Designing a minibinder against 2-hydroxy-3-oxopropionate reductase

Target, 2-hydroxy-3-oxopropionate reductase from Moorella humiferrea: MKFGFIGLGKMGGGLARNLIRSGYEVKLYDLNPAAIEASLKVGGKKADSAAEAASDVDALFTSLPLPQDLKNLLLGENGLYNVMKVGSTLIDVSTIVTLPRFVGHRVKSV

Starting binder: SLNFTIEDLKKGPSPERLEEMFEQIKAYAAKSKNPDLIYVVKNADIQYKQLPPEERNKFLEAFLPAVYGPVMDDIEANQ

The predicted pose of the binder on its target:
């Protein structure tokens, strides 16, 4: 099983490192390149873009600061829903003040 | 306090076994003093329940390996 992980702050970084230590392939992307360093050190793979992190994966994890960041990332002509392969799943673990309306998004076939 | 390991998850458990594993994770998280763990697991349950039934097993196959380590760390920290 191959994973993409976008957002490697406190929560996302912890989950990603546990996947890597468990022997899974994990592609890592964050707008801040320093955020992925700890996960690279334990065997994660660097992605140069969100699209690369989301390409050819079975699951994509997102851990983003704001609900609108998730919308912007996934939707639109160049959004990640158009990049993710058919049958893959999205798991959003973003931190929030309240439960976000975007929890439970799934990827459908193109 | 979990009756499974990361190796059990890697074996591709049955849908029924994945659900049992998720119930154990939810039961532990509900008693945890770690608010991040409570939050992550509660939000995962909401996402799971919003999925069509045919997509739920794929969700668990991805989520359970990611949360297994944090759950075990929390168990060890509180023993």
């Amino acid at each position: 099983m191959k994973f993409g992980f976008i957002g490697l702050g406190k929560m996302g970084g912890g989950l990603a490192r546990n996947l890597i230590r468990s022997g899974y392939e994990v592609k890592l992307y964050d707008l801040n390149p320093a955020a992925i360093e700890a996960s690279l050190k334990v065997g994660g793979k660097k992605a140069d873009s969100a699209a690369e992190a989301a390409s050819d994966v079975d699951a994509l994890f997102t851990s983003l600061p704001l609900p609108q960041d998730l919308k912007n990332l996934l939707l639109g002509e160049n959004g990640l829903y158009n990049v993710m392969k058919v049958g893959s799943t999205l798991i959003d673990v973003s931190t929030i003040v309240t439960l976000p309306r975007f929890v439970g998004h799934r990827v459908k076939s193109v | 306090s979990l009756n499974f390991t990361i190796e059990d998850l890697k074996k591709g458990p049955s849908p029924e076994r994945l659900e049992e594993m998720f119930e154990q994770i939810k039961a532990y998280a509900a008693k945890s003093k770690n608010p991040d763990l409570i939050y992550v697991v509660k939000n995962a349950d909401i996402q799971y329940k919003q999925l069509p039934p045919e997509e739920r097993n794929k969700f668990l196959e991805a989520f359970l390996p990611a949360v297994y380590g944090p759950v075990m760390d929390d168990i060890e920290a509180n023993q």

All structures and binding effects described here were computed, and none was measured.

1. The first variant changed the binder from K to E at position 10, F to V at position 63 and P to I at position 70. It ranked far lower than the starting design, which remained the parent. E10 still lay against target Y24 but lacked the lysine's hydrogen bond to the backbone of target S22, as expected of a carboxylate that cannot donate one. V63 kept target I91 and added F102, while position 70 moved from target N18 to L15. No single replacement could be blamed.

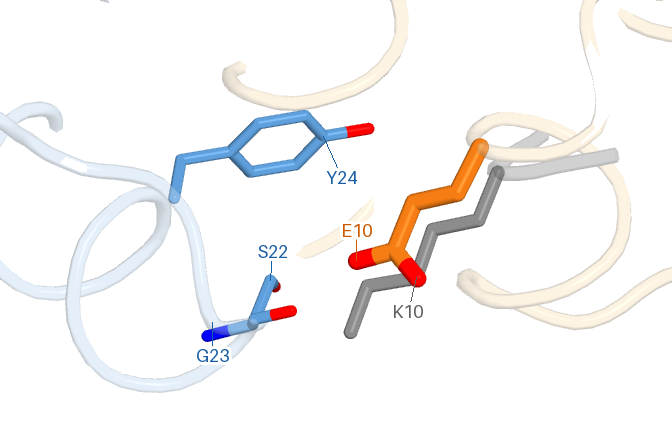
K to E at binder position 10 beside target S22, G23 and Y24, with the old side chain gray, the new one orange and target residues blue. These views use one predicted model apiece and draw its polar contacts as dashes; only those that persist from model to model count as bonds in the text.

2. Replacing P with L at position 65, in the binder's fourth helix, strengthened the modelled interaction. Both residues rested against target Y24, but with leucine the backbone also hydrogen-bonded to target N18, and binder V40 and Q47 gained contacts with target V93 and D92. Proline restricts the backbone and lacks an amide hydrogen, so leucine may have let the helix settle better while offering a suitable nonpolar shape. This variant became the parent.

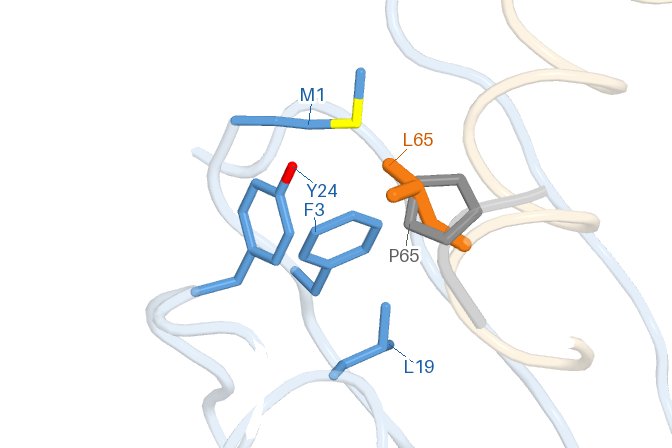
P to L at binder position 65, with target M1, F3, L19 and Y24.

3. With I to E at position 6, A to D at position 62 and F to V at position 63, the binder ranked far worse. In the parent, I6 had touched target S22, A62 had grazed a mostly nonpolar patch including target F3, F61 and I91, and F63 had covered target I91 and V93. The variant could not be placed reliably on the target. Adding charges at nonpolar contacts and shrinking an aromatic side chain were both plausible causes.

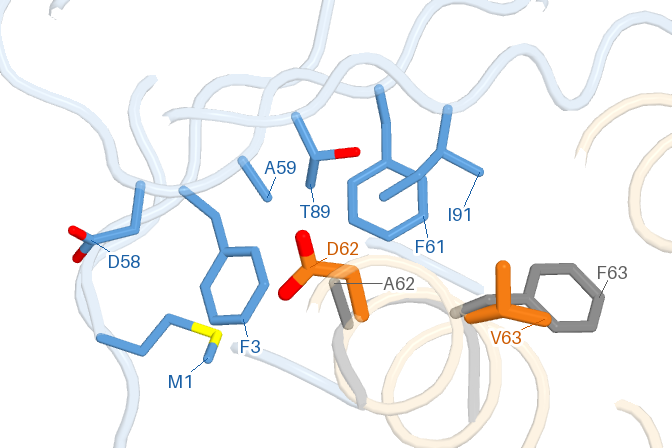
A to D at binder position 62 and F to V at position 63, overlaid on the parent's pose near target F3, F61 and I91.

4. Next came A to E at position 30, V to A at position 40 and L to A at position 65. Predicted affinity was lower. Position 30 had no lasting target contact in either form. A40 only brushed target M11, whereas valine had engaged both M11 and V93. A65 kept target Y24 but lost the backbone hydrogen bond to target N18. The smaller side chains probably covered less nonpolar surface, though their effects were not separated.

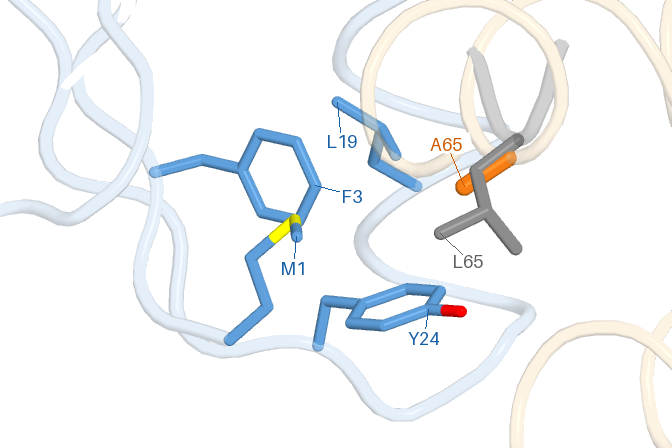
L to A at binder position 65, with target M1, F3, L19 and Y24.

5. A lone replacement, L to I at position 65, ranked worse than the parent. Isoleucine preserved the contact with target Y24 and the backbone bond to N18, and even reached target L19, so the contacts did not explain the decline. Its branch next to the backbone suits a helix less well than leucine's more distant branch, which may have mattered.

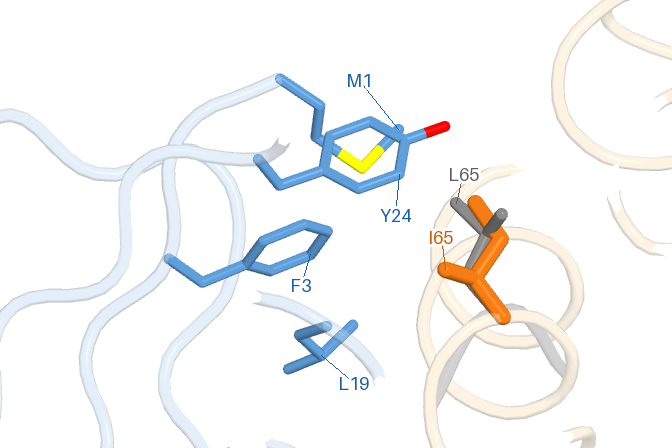
L to I at binder position 65, near target L19 and Y24.

6. Changing Y to R at position 39, in the binder's third helix, left the ranking about the same. Arginine lay against target T95 as tyrosine had, and added a hydrogen bond to its backbone. That bond may only have repaid the cost of ordering a flexible side chain and partly stripping its water. The parent kept Y39.

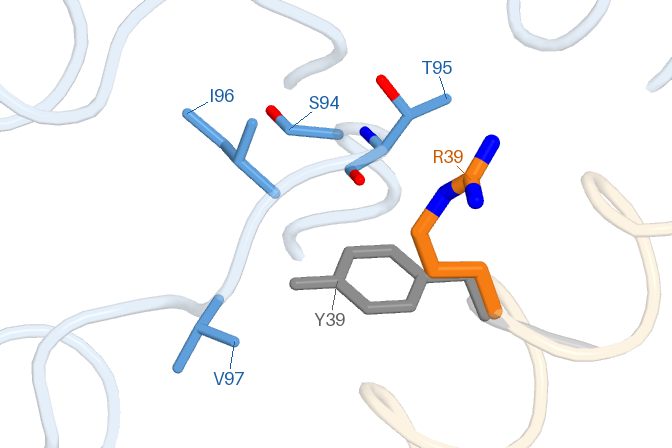
Y to R at binder position 39, beside the target loop from S94 to V97.

7. The modelled interaction weakened with L to M at position 65. Methionine retained target Y24 and the backbone bond to N18. Elsewhere, binder A66 gained a backbone bond to target N18 and binder E61 lost touch with target M1. These small shifts offered no clear explanation, but the alternatives tried here suggested that leucine's particular shape mattered beyond its nonpolar character.

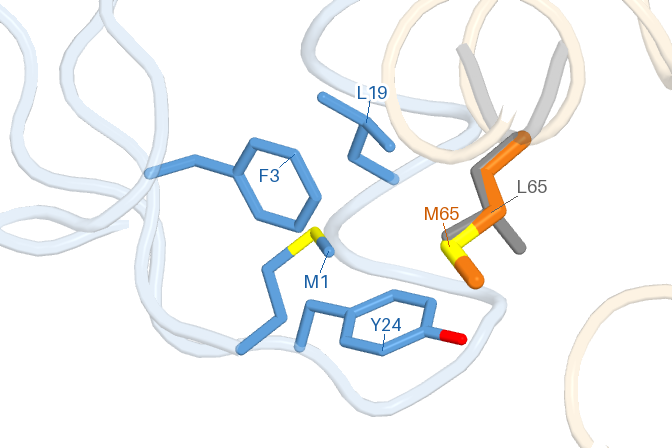
L to M at binder position 65, with target M1, F3, L19 and Y24.

8. A to M at position 62, also in the fourth helix, gave a higher predicted affinity. Alanine had hardly reached the surface opposite it, whereas methionine settled against target M1, F3, D58, A59 and T89. Its long, flexible side chain apparently filled space left empty, outweighing the loss of a backbone hydrogen bond between binder G69 and target N18. The new parent carried both M62 and L65.

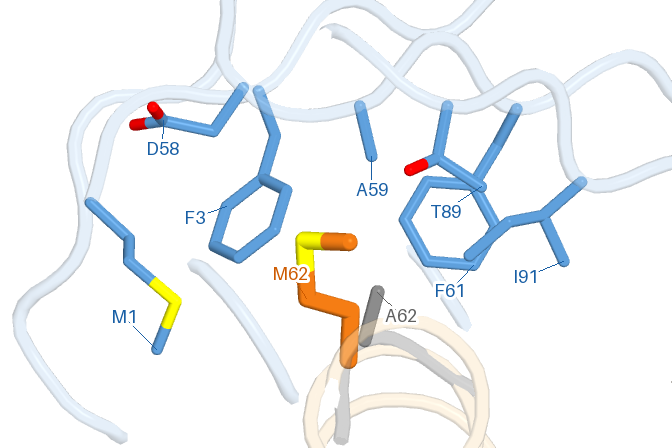
A to M at binder position 62, among target M1, F3, D58, A59 and T89.

9. The variant with G to P at position 69 ranked lower. Glycine had lightly touched target N18, and proline made no persistent contact. The backbone bond to target N18 passed from binder L65 to A66, while A66 lost target L15 and binder P70 lost target G14. A rigid proline directly before another proline probably disturbed this part of the helix.

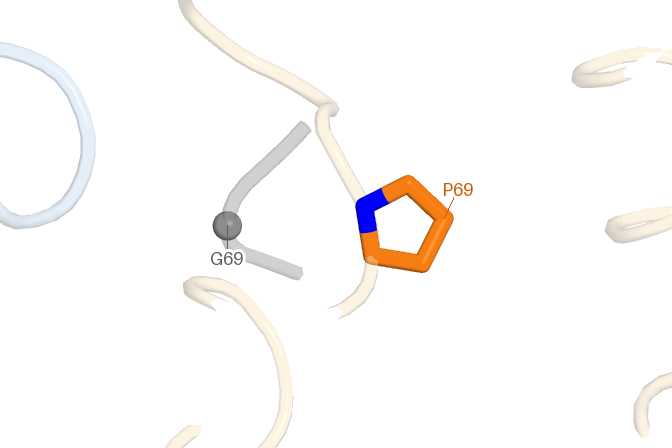
G to P at binder position 69, with the parent overlaid on the variant's pose and no target residue near enough to draw.

10. V to S at position 40, N to L at position 43 and P to A at position 70 together made the modelled interaction much weaker. S40 traded nonpolar contacts with target M11 and V93 for a hydrogen bond to the V93 backbone. L43 met target D92 and V93, where asparagine had only skimmed nearby residues. A70 lost proline's close fit against target G14 and L15, and binder A66 and V67 also left L15. The new contacts seemingly could not make up for the lost nonpolar ones.

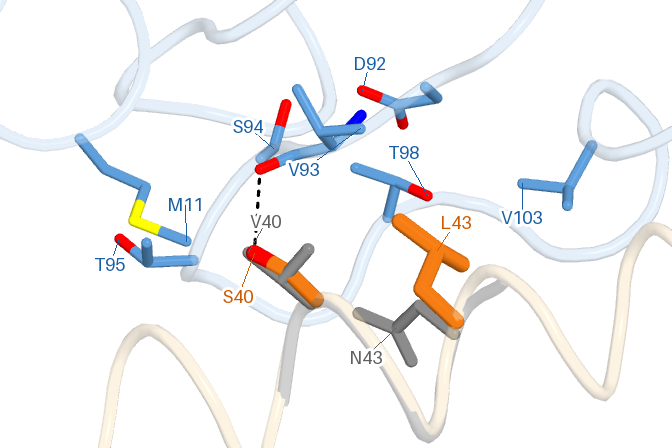
V to S at binder position 40 and N to L at position 43, near target M11, D92 and V93.

11. Another variant combined V to L at position 40, E to T at position 55 and L to V at position 65. Its predicted affinity was far lower. L40 added target L15 to its contacts, T55 found target H105, and V65 gained target L19 but lost the backbone bond to N18. Meanwhile, binder F63 separated from target V93, and binder A66 and V67 from target L15. The larger L40 may have displaced the fourth helix, or valine may have suited position 65 poorly, as isoleucine had.

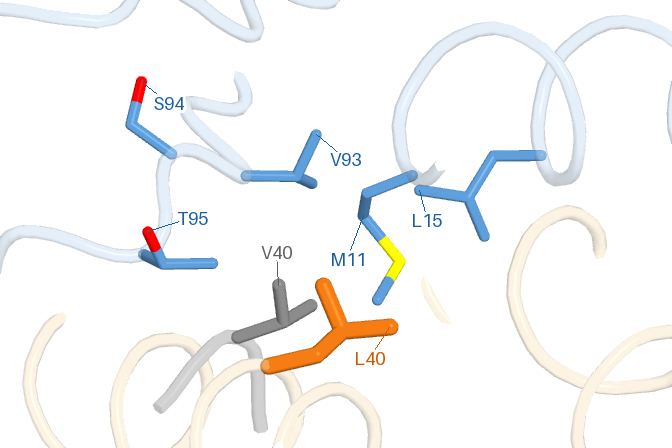
V to L at binder position 40, with target M11, L15 and V93.

12. After K to R at position 58, predicted affinity was essentially unchanged. The lysine had hydrogen-bonded to the backbone of target G87, and the arginine formed a salt bridge with target D58 instead. One polar interaction appeared to substitute for another of similar worth, and the parent retained lysine.

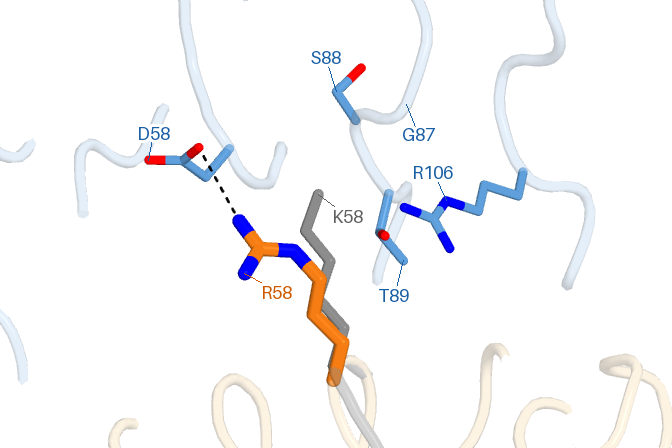
K to R at binder position 58, near target D58 and G87.

13. M to L at position 62 ranked worse. Leucine kept target M1, F3, A59 and T89 but exchanged D58 for I91, and binder K58 lost its hydrogen bond to target G87. Although contacts appeared elsewhere, the shorter, branched side chain seemed to fit this patch less well than methionine.

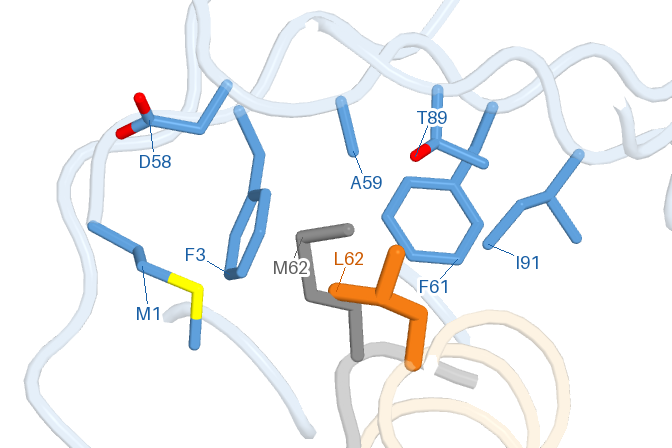
M to L at binder position 62, among target F3, D58, A59, T89 and I91.

14. The replacements D to E at position 36, F to T at position 59 and M to F at position 62 produced a much lower rank. Position 36 shifted from target T95 to M11. T59 scarcely reached target T89 and I91, which phenylalanine had covered, and F62, like leucine before it, exchanged target D58 for I91. Binder Q47 also lost its contact and hydrogen bond with target D92. Poorer coverage of the target strand was a likely contributor, though no edit was isolated.

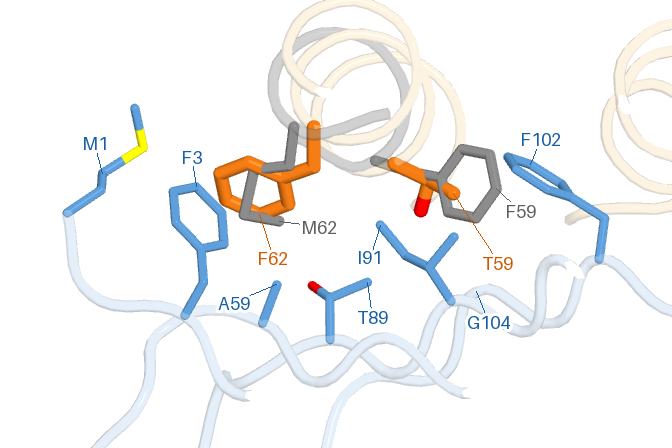
M to F at binder position 62 and F to T at position 59, near target F3, T89 and I91.

15. With only A to I at position 66, the design ranked far worse. Alanine had nestled against target L15, L19 and F61, and the variant yielded no dependable binding pose. The site probably had room for a methyl group but not for a bulky branched chain. Unlike the alanine at position 62, this one had already been in close contact.

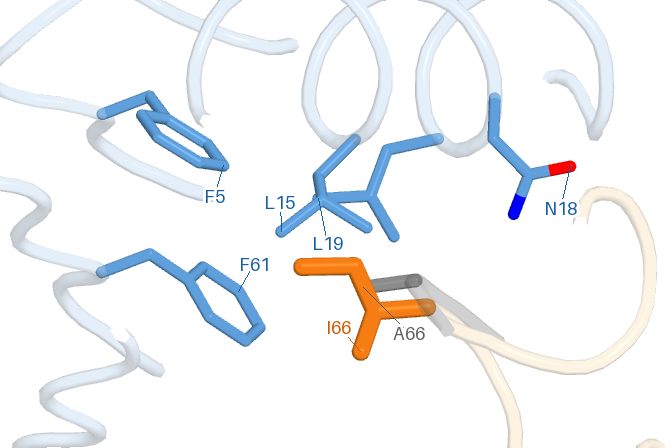
A to I at binder position 66, with target L15, N18, L19 and F61.

16. E to K at position 54, E to R at position 55 and P to T at position 70 jointly ranked higher. Position 54 stayed clear of the target. R55 hydrogen-bonded to the backbones of target G87 and S88, where glutamate had made no stable contact, although binder K58 lost its bond to G87. T70 gave up target G14 and L15 for a hydrogen bond to N18, and the backbone bond to N18 moved from binder L65 to A66. The new polar contacts plausibly helped, but credit could not be divided. All three replacements entered the parent.

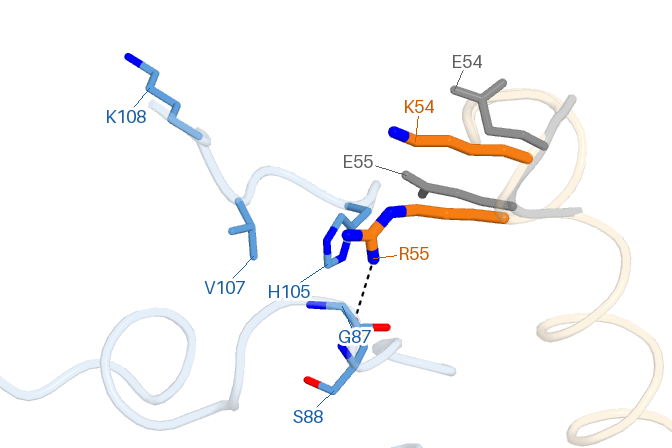
E to R at binder position 55 and E to K at position 54, near target G87, S88 and H105.

17. A variant bearing K to R at position 10, Q to E at position 47 and F to P at position 59 had lower predicted affinity. R10 kept the hydrogen bond to target S22 and touched Y24. E47 met target F102 but lost glutamine's contacts with L99 and V103 and its bond to the D92 backbone, perhaps because it lacked the amide donor. P59 exchanged target I91 for F102, and binder F63 also left I91. Either of the latter two replacements could have accounted for the decline.

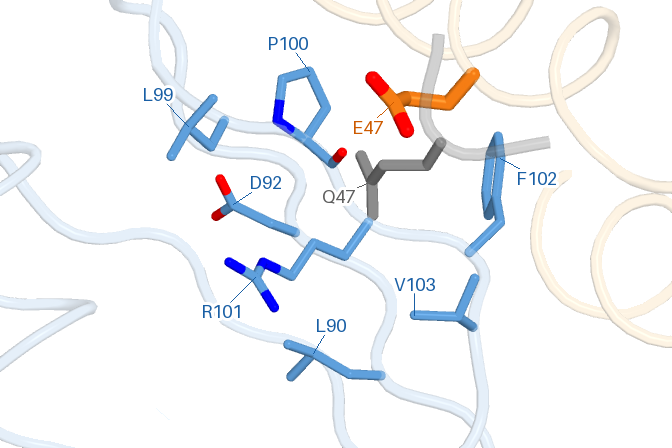
Q to E at binder position 47, with target D92, L99, F102 and V103.

18. Replacing Y with W at position 39 made no appreciable difference to the modelled interaction. Both rings rested against target T95 and V97, so the larger one found no new partner. Together with the arginine result, this suggested a tolerant position, and tyrosine stayed.

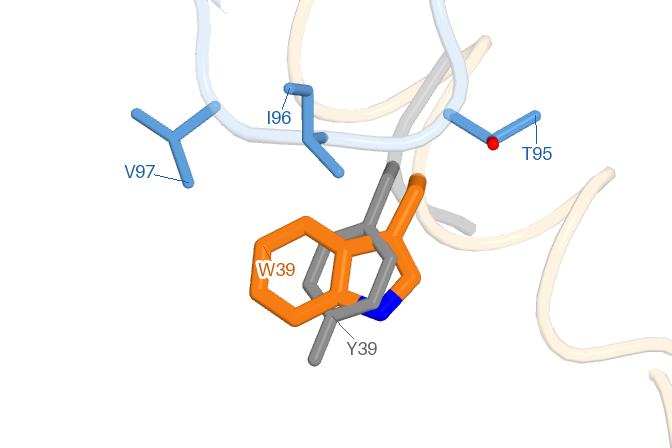
Y to W at binder position 39, with target T95, I96 and V97.

The best design overall was variant 16, which ranked far higher than the start and had a confidently predicted interface. It carried E to K at position 54, E to R at position 55, A to M at position 62, P to L at position 65 and P to T at position 70.

Final binder: SLNFTIEDLKKGPSPERLEEMFEQIKAYAAKSKNPDLIYVVKNADIQYKQLPPKRRNKFLEMFLLAVYGTVMDDIEANQ

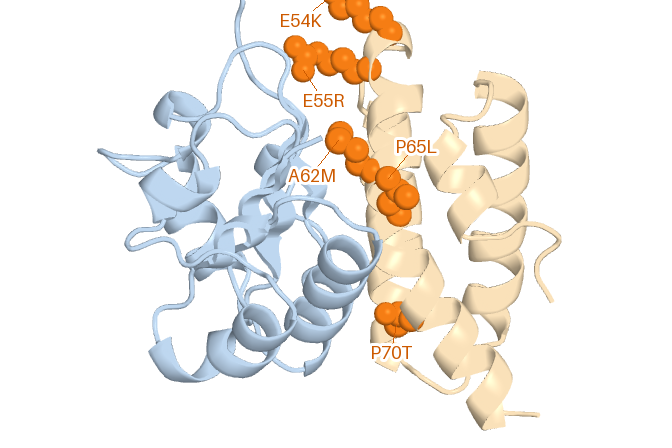
The final complex, with the target pale blue, the binder pale orange and side chains differing from the start shown as orange spheres.

For this target, the predictions favored closely fitted nonpolar side chains along the binder's fourth helix. The clearest preferences were flexible methionine at position 62 against target M1, F3 and A59, leucine at position 65 against target Y24, and small alanine at position 66 against target L19 and F61. Binder F59 and F63 covered target I91, and V40 in the third helix met target M11 and V93, although these were only ever changed in combination.

Around that core, the favored design supplied hydrogen-bonding side chains: binder K10 to target S22, N43 to target I96, Q47 to target D92, R55 to target G87 and S88, and T70 to target N18. All but the last bonded to backbone, and none was tested alone. Position 39 tolerated arginine or tryptophan, and position 58 either lysine or arginine.

The predictions argued against bulk at position 66, proline at 65 or 69, isoleucine or methionine at 65, and leucine in place of methionine at 62. Less directly, they discouraged acidic residues at positions 6, 10, 47 and 62, smaller residues at 59 and 63, and moving away from valine at 40. An added contact or hydrogen bond was not in itself enough to raise predicted affinity.